Mutating a minibinder against a Paenibacillus GAF domain

The target was a GAF domain-containing protein from Paenibacillus, possibly just one domain of the full protein. Its binding site combined a largely hydrophobic helical patch with polar loops rich in charged residues.

Target sequence: MVMNGQEESGVEMRNRLQGLMHKTESDVVAVGRLDASTRKLHWVELCGHRNERTSAIRQKATQGLSGMALRAGRPMVTKEALGDAERFNLGEAVMLTESLSVAAAIPLKQGSQYNWIILLGRRSGVAYTPELLRIGQQWGEELAKELVM

The starting design was a helical minibinder of 71 residues: MKNFEDLTKEELMKLFKKIISGRPEDIEKYLKEIEEAAKNPKNKKFLKNLFEKWKDQLDPEVAKRLKEILK

This is the structural model for those sequences.
């Protein structure tokens, strides 16, 4: 039983996210789960966020970079730095509340479905390289082996 | 005395962003600022478009009040 309702599992996930944040040179990292009943992403754990409200965000699964990644079944990345106008248009709520300039959304396959998202973000505007995306994807594949349905 | 009727589009977006990401105890202040900005019809139209795009991500009570302000 990994990463479900035990307090010790929550501490372990937070530590793993800190590692991911450093490896991908991200200011914010988050793991989200699609809640099938509400059709919204719930952020299970976050690291690096500044705003208390970020963890309470419930984003429609069809919205934003995360929605694009879930639909495509592959990583989606912002190619240039975004200001608030672009953040509002994109609709990725964590980018707005944390003032992220660039982001990558990496969907995780558990079984045959993409129900999880890793979101990486930076305030600096330096785009994610393919190498950092591969690191995030490999990290997510290891996490997916431990997820419980 | 800030003139909220004279805000740029960028300033209007920052104002609306406070509704989404600002502190809960400051919500009444933010709603008042939105109401003052909406006295200008151009600002009201712009804010209404932001509201329609983001309304499902707002606290239901806040969304109800913004709908009334921006109707």
């Amino acid at each position: 039983m990994v990463m479900n309702g035990q307090e010790e599992s929550g501490v372990e996930m937070r530590n793993r996210l800190q590692g991911l944040m450093h490896k991908t040179e991200s200011d914010v990292v988050a793991v989200g789960r699609l809640d099938a009943s509400t059709r919204k992403l719930h952020w299970v754990e976050l690291c690096g966020h500044r705003n208390e409200r970020t963890s309470a965000i419930r984003q429609k699964a069809t919205q934003g970079l995360s929605g694009m990644a879930l639909r495509a079944g592959r990583p989606m990345v912002t190619k240039e730095a975004l200001g608030d106008a672009e953040r509002f248009n994109l609709g990725e709520a964590v980018m707005l509340t944390e003032s992220l300039s660039v982001a990558a959304a990496i969907p995780l396959k558990q079984g045959s479905q993409y129900n999880w998202i890793i979101l990486l973000g930076r305030r600096s505007g330096v785009a994610y390289t393919p190498e950092l995306l591969r690191i995030g994807q490999q990290w997510g594949e290891e996490l997916a082996k431990e997820l419980v349905m | 005395m800030k003139n909220f009727e004279d805000l740029t589009k960028e300033e209007l977006m920052k104002l609306f962003k406070k509704i989404i990401s600002g502190r809960p105890e400051d919500i009444e202040k933010y709603l008042k600022e939105i109401e003052e900005a909406a006295k200008n019809p151009k600002n009201k139209k712009f804010l209404k478009n932001l509201f329609e795009k983001w309304k499902d991500q707002l606290d239901p009570e806040v969304a109800k009040r913004l709908k009334e302000i921006l109707k």

Every structure and outcome described here was computed, and nothing about binding was measured.

At the start, the binder's M13, F16, K17, I20, L50 and W54 gathered around the target's F88, and several also reached the target's L96. Binder residues 20 and 21 met the target loop carrying N51 and R53, while the binder's D56 and Q57 touched the target's K40, K60 and Q63. Each round tested a binder mutation against the working design, meaning the best design so far, which stayed unchanged unless the mutation improved on it.

The first round tried K53L, which gave a poorer predicted binder. This lysine, in the binder's third helix, had only grazed the target's Q63, F88 and N89, yet with leucine the complex could not be modelled with confidence. Such light contacts did not explain the loss.

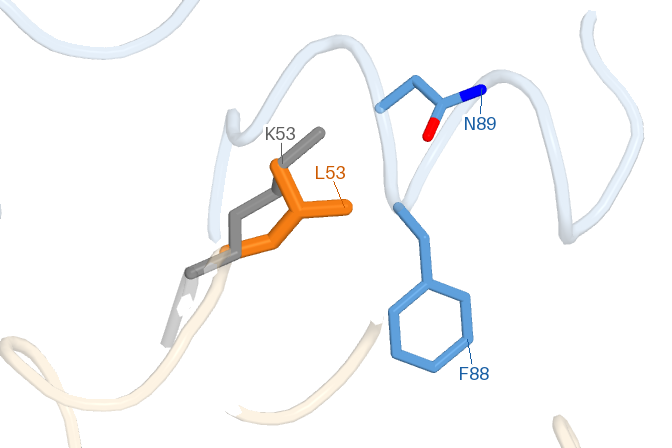
K53L near the target's F88 and N89, with the old side chain in gray, the new one in orange and target residues in blue. In every panel, a dashed line is a polar contact in that particular model; the description keeps to bonds found in a majority of the models.

S21D, in the first helix, was disfavored by the calculation. Serine had rested against the target's T97 and hydrogen-bonded through the backbone with N51, whereas the aspartate variant had no reliable placement. A carboxylate may be costly to shield from water in this spot.

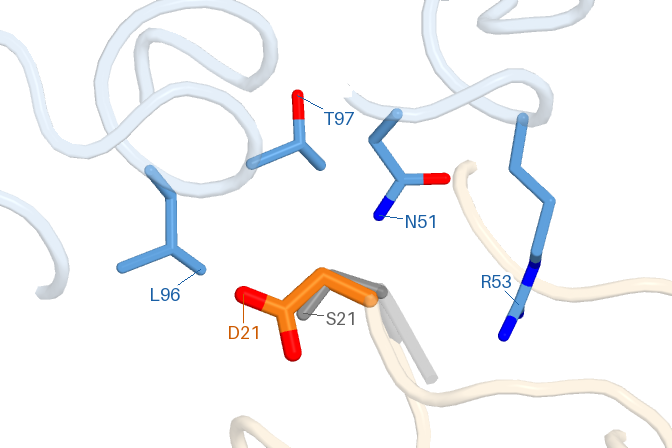
S21D with the target's N51, R53, L96 and T97.

With Q57T, in the third helix, predicted affinity was much higher. Glutamine had formed a hydrogen bond with the target's Q63, while threonine only brushed the target's I57, R58, Q59, Q63 and A93. The contacts offered no clear reason for so large a gain, though a shorter side chain may have let the helix settle more comfortably. Q57T entered the working design.

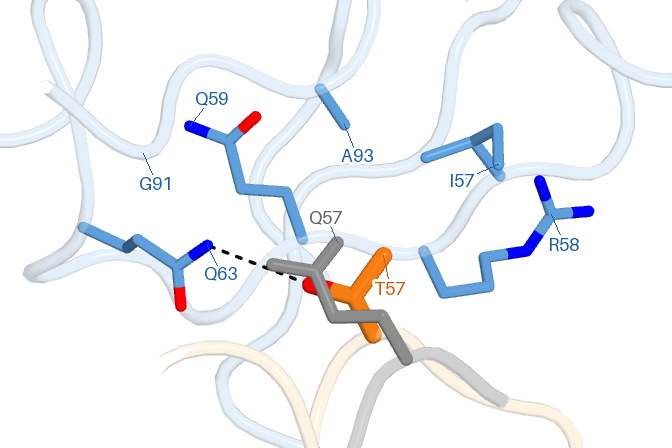
Q57T among the target's I57, R58, Q59, Q63, G91 and A93.

The next round tested S21T, and the variant was expected to be a weaker binder. Threonine kept serine's contacts with the target's N51 and T97 and also reached L96, so added contact did not guarantee improvement. Its branch close to the backbone may have fitted this part of the helix poorly.

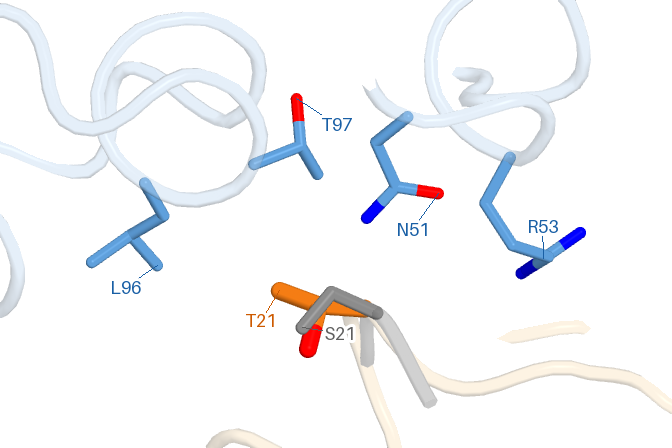
S21T beside the target's N51, R53, L96 and T97.

K17Y produced a far poorer predicted binder. From the first helix, lysine had made a salt bridge with the target's D84, lain against F88 and L96, and hydrogen-bonded to the L96 backbone. With tyrosine, no dependable binding arrangement emerged. Lysine offers a flexible hydrocarbon stem and a positive tip, a combination that a neutral ring probably could not replace.

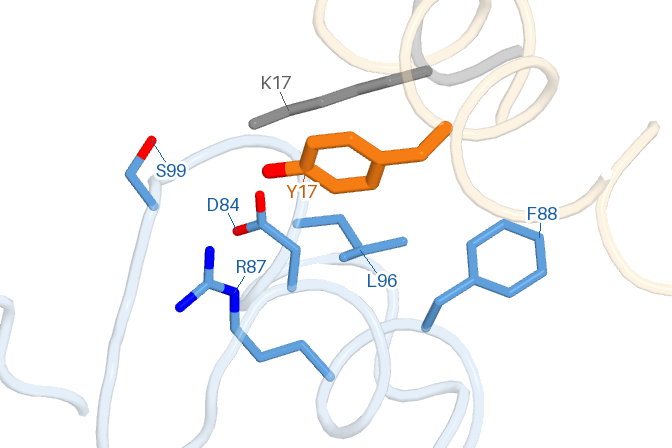
K17Y with the target's D84, R87, F88, L96 and S99.

I27Y, in the second helix, left predicted affinity about the same. Isoleucine had scarcely reached the target's R53, and tyrosine formed a hydrogen bond with it, but the binder's K17 lost its bond to the target's L96 backbone. The changes may have offset each other, and isoleucine stayed.

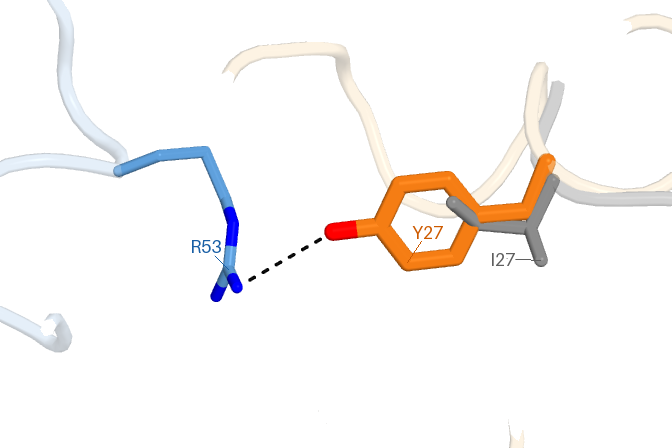
I27Y next to the target's R53.

The L50F variant was superior by the score. Both leucine and phenylalanine at this third-helix position leaned on the target's F88, but a ring can offer a broader, aromatic surface to another ring. The rest of the interface shifted too. The binder's I19 and I20 gained backbone hydrogen bonds with the target's R53, and its P24 met the target's E52. Meanwhile, the binder's K17 lost its packing with F88 and its bond to L96, and W54 lost a bond to the F88 backbone. The benefit could therefore have come from the ring or the rearrangement. L50F was carried forward.

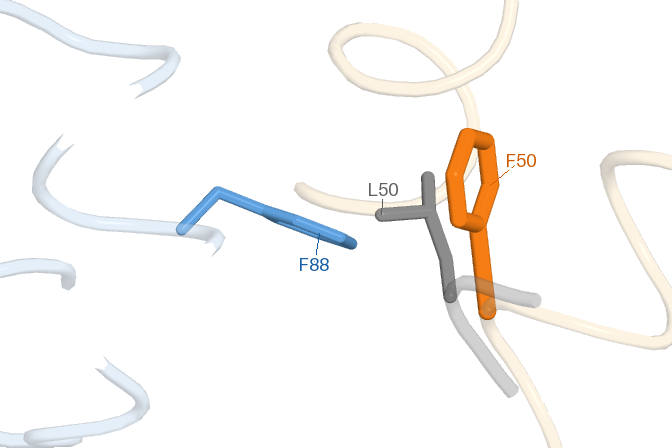
L50F facing the target's F88.

Predicted affinity was lower with K53N. In the working design, the binder's K53 now lay along the target's F88 and N89 and hydrogen-bonded to the N89 backbone. Asparagine merely skimmed the target's Q63, and a restored bond from the binder's W54 to the F88 backbone did not compensate. Together with the leucine result, this suggested that lysine's reach and charged tip were useful here.

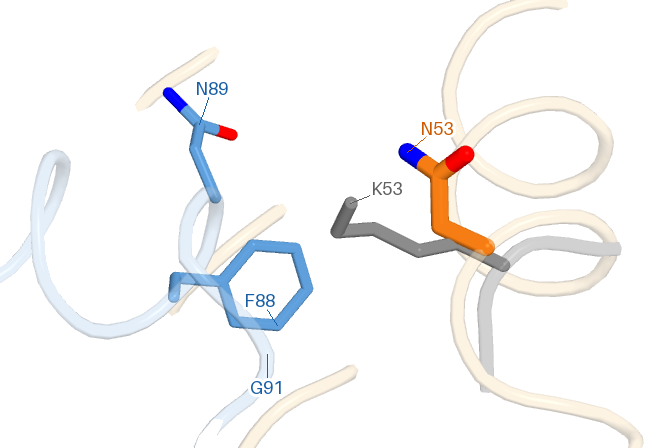
K53N near the target's F88, N89 and G91.

W54Y was inferior by the score. Tryptophan, in the third helix, had covered the target's F88, G91, A93 and L96. Tyrosine lost the A93 contact, and the binder's D56 lost its salt bridge with the target's K60. Hydrogen bonds appeared from tyrosine to the target's F88 backbone and from the binder's T57 to the target's R58 backbone, but they apparently could not make up for the smaller ring.

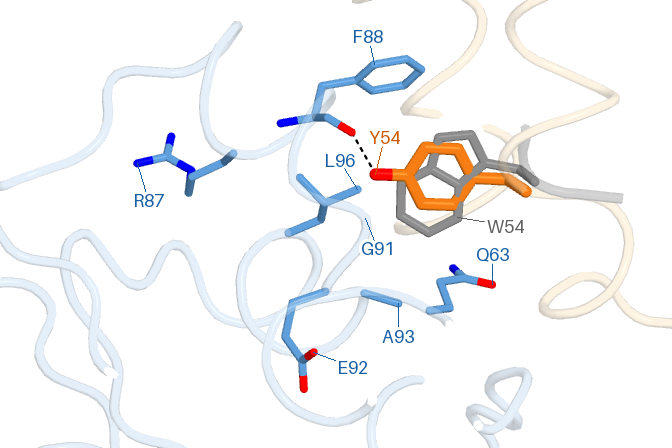
W54Y against the target's F88, G91, A93 and L96.

P24L, in the loop after the first helix, yielded a better predicted binder. Like proline, leucine nestled against the target's E52 and R53, and it added a backbone hydrogen bond with E52. Close approaches between like charges also disappeared, between the binder's K17 and the target's R87 and between the binder's E25 and the target's E52. Proline restricts the backbone and lacks an amide hydrogen, so replacing it may have let the loop adapt. P24L joined Q57T and L50F in the working design.

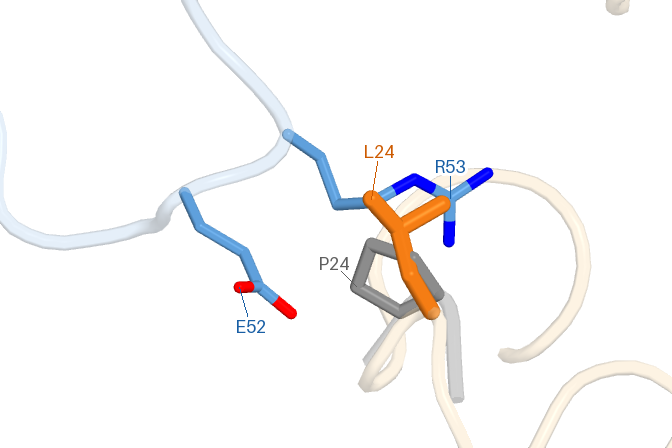
P24L alongside the target's E52 and R53.

The calculation strongly disfavored I20Q. Isoleucine, near the end of the first helix, had pressed against the target's L96 and formed a backbone hydrogen bond with R53. The glutamine variant could not be placed with confidence, plausibly because a polar amide was a poor partner for the target's leucine.

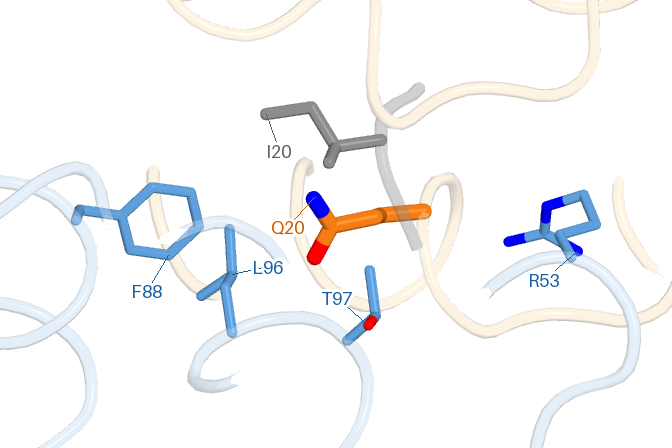
I20Q with the target's R53, F88, L96 and T97.

L24V scored about level with the working design and was not adopted. Valine still touched the target's R53 but gave up leucine's packing and backbone hydrogen bond with E52. That bond was therefore unlikely to be the whole reason leucine had outperformed proline.

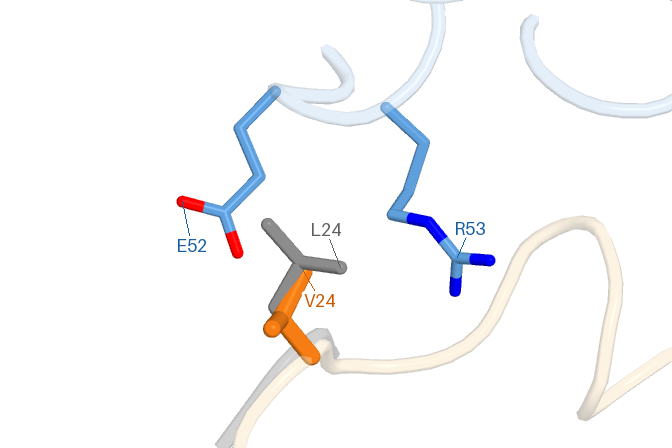
L24V by the target's E52 and R53.

With G22Q, the design was expected to be a much weaker binder. This loop glycine had made a backbone hydrogen bond with the target's R53, which glutamine hardly contacted. The binder's I19 also lost its bond with R53, and L24 lost both its R53 packing and its bond with the target's E52. Glycine can adopt backbone angles that other residues resist, and it probably shaped the turn that held these contacts together.

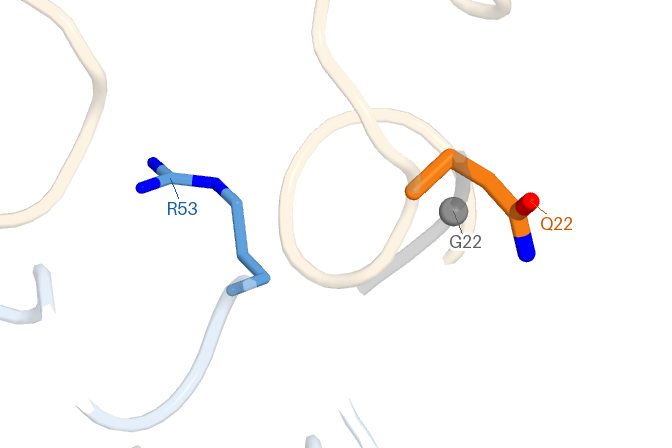
G22Q near the target's R53.

I19Q, in the first helix, made no appreciable difference to predicted affinity and was set aside. Glutamine kept the backbone hydrogen bond with the target's R53, although the binder's K53 slipped off the target's F88. Position 19 seemed to contribute through its main chain, which would explain why it tolerated glutamine when its neighbor I20 did not.

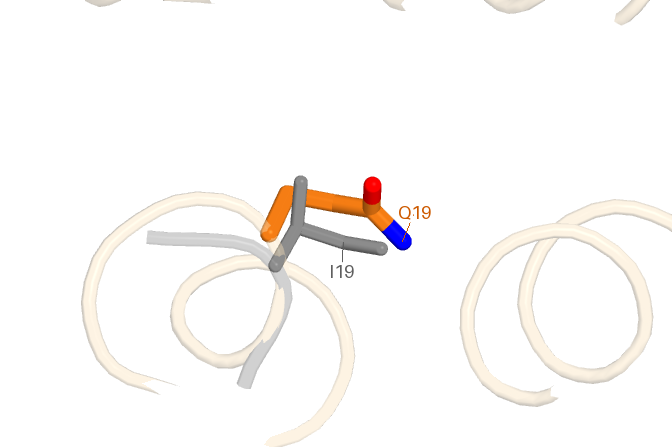
I19Q, with no target residue close enough to be drawn.

The calculation was indifferent to D56N, in the third helix. Asparagine retained the backbone hydrogen bond with the target's K40 and the packing against K60, losing only the salt bridge with K60. Ion pairs open to water often contribute little, and that may have applied here. Aspartate remained.

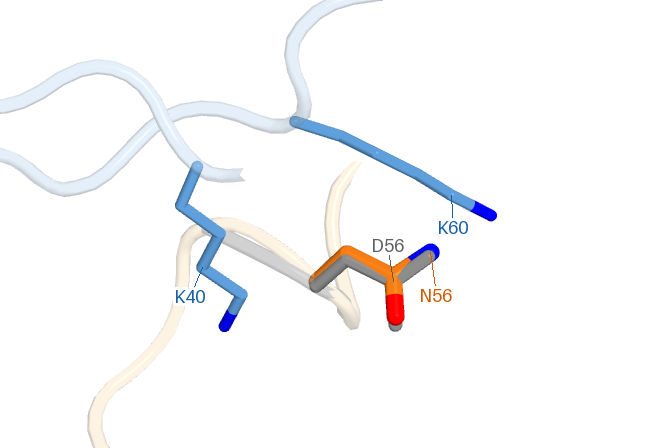
D56N with the target's K40 and K60.

Predicted affinity was far lower with I20E. In place of isoleucine's contacts with the target's L96 and R53, the model offered no trustworthy arrangement. A possible charge pairing with R53 did not rescue glutamate, reinforcing the inference that this position needed a nonpolar side chain.

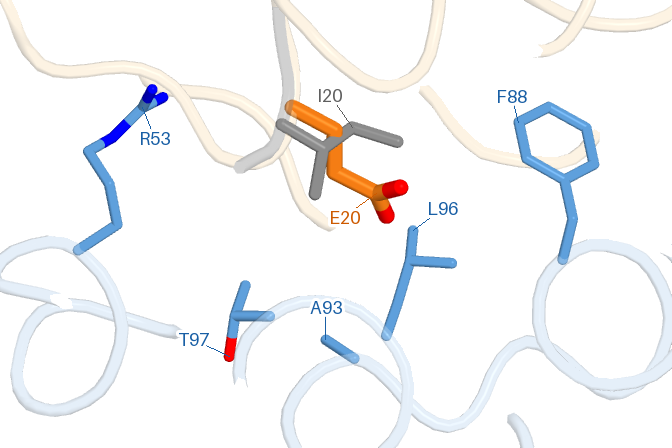
I20E laid onto the earlier design's pose, with the target's R53, F88, A93, L96 and T97.

L24Y was neither a better nor a poorer predicted binder, so leucine stayed. Tyrosine reproduced its packing against the target's E52 and R53 and its backbone hydrogen bond with E52. With valine, leucine and tyrosine all comparable, side-chain size appeared to matter little here.

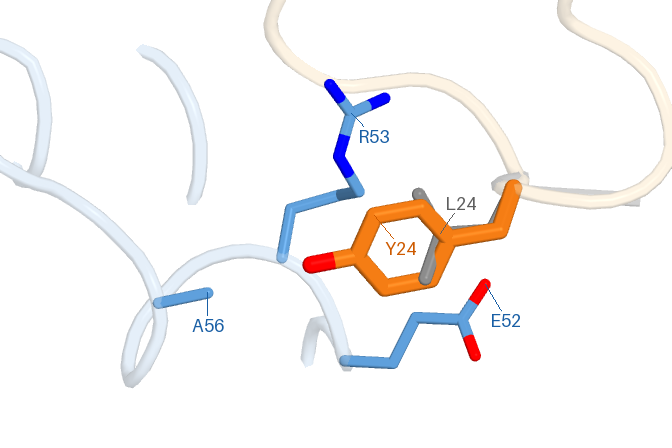
L24Y beside the target's E52, R53 and A56.

W54Q was far inferior by the score. Tryptophan had spanned the target's F88, G91, A93 and L96, and without it no convincing complex was predicted. The decline from tryptophan to tyrosine to glutamine suggested that this patch rewarded a broad aromatic surface.

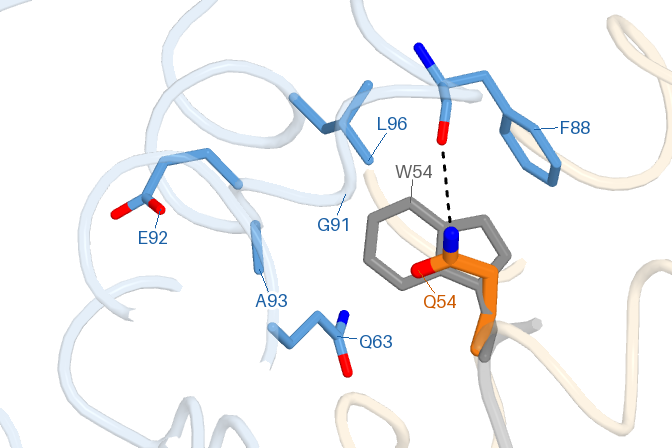
W54Q with the target's Q63, F88, G91, E92, A93 and L96.

S21M left the score essentially unchanged and was not kept. Methionine preserved serine's contacts with the target's N51 and T97 and reached L96, while the binder's K17 regained contact with the target's F88. Because this long, neutral, unbranched residue was tolerated, the results with aspartate and threonine more likely reflected charge and branching than size.

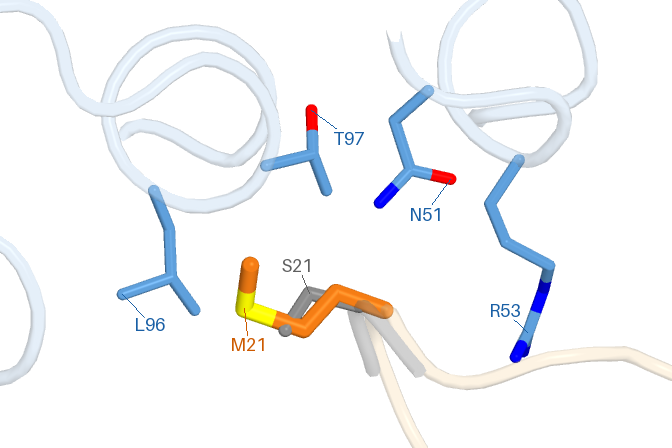
S21M among the target's N51, R53, L96 and T97.

The best design overall carried P24L/L50F/Q57T. It was expected to be a much stronger binder than the starting design, and its interface was modelled with confidence. In that model, the binder's T57 formed a hydrogen bond with the target's Q63.

Final sequence: MKNFEDLTKEELMKLFKKIISGRLEDIEKYLKEIEEAAKNPKNKKFLKNFFEKWKDTLDPEVAKRLKEILK

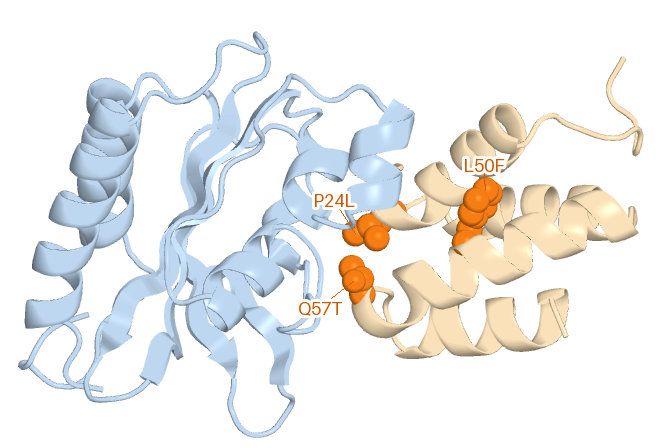
The whole final complex, with the target in pale blue, the binder in pale orange and the side chains that differ from the start as orange spheres.

For this target, the predictions favored a hydrophobic cluster over its F88 and L96, built from tryptophan at binder position 54, phenylalanine at 50 and isoleucine at 20. The binder's M13 and F16 also contacted F88 but were never varied. Around that cluster, the predictions favored lysine at binder position 17 to pair with the target's D84, lysine at 53 to reach the target's N89, and threonine over glutamine at 57. Against the target's N51, E52 and R53, backbone contacts appeared to dominate, with glycine preferred at binder position 22, serine or methionine at 21, and leucine, valine or tyrosine at 24. Binder positions 19, 27 and 56 each tolerated the substitution tried.

The calculations argued against polar or charged residues at binder position 20, smaller side chains at 54, and giving up the lysines at 17 and 53 or the glycine at 22. They also disfavored aspartate or threonine at 21 and proline at 24.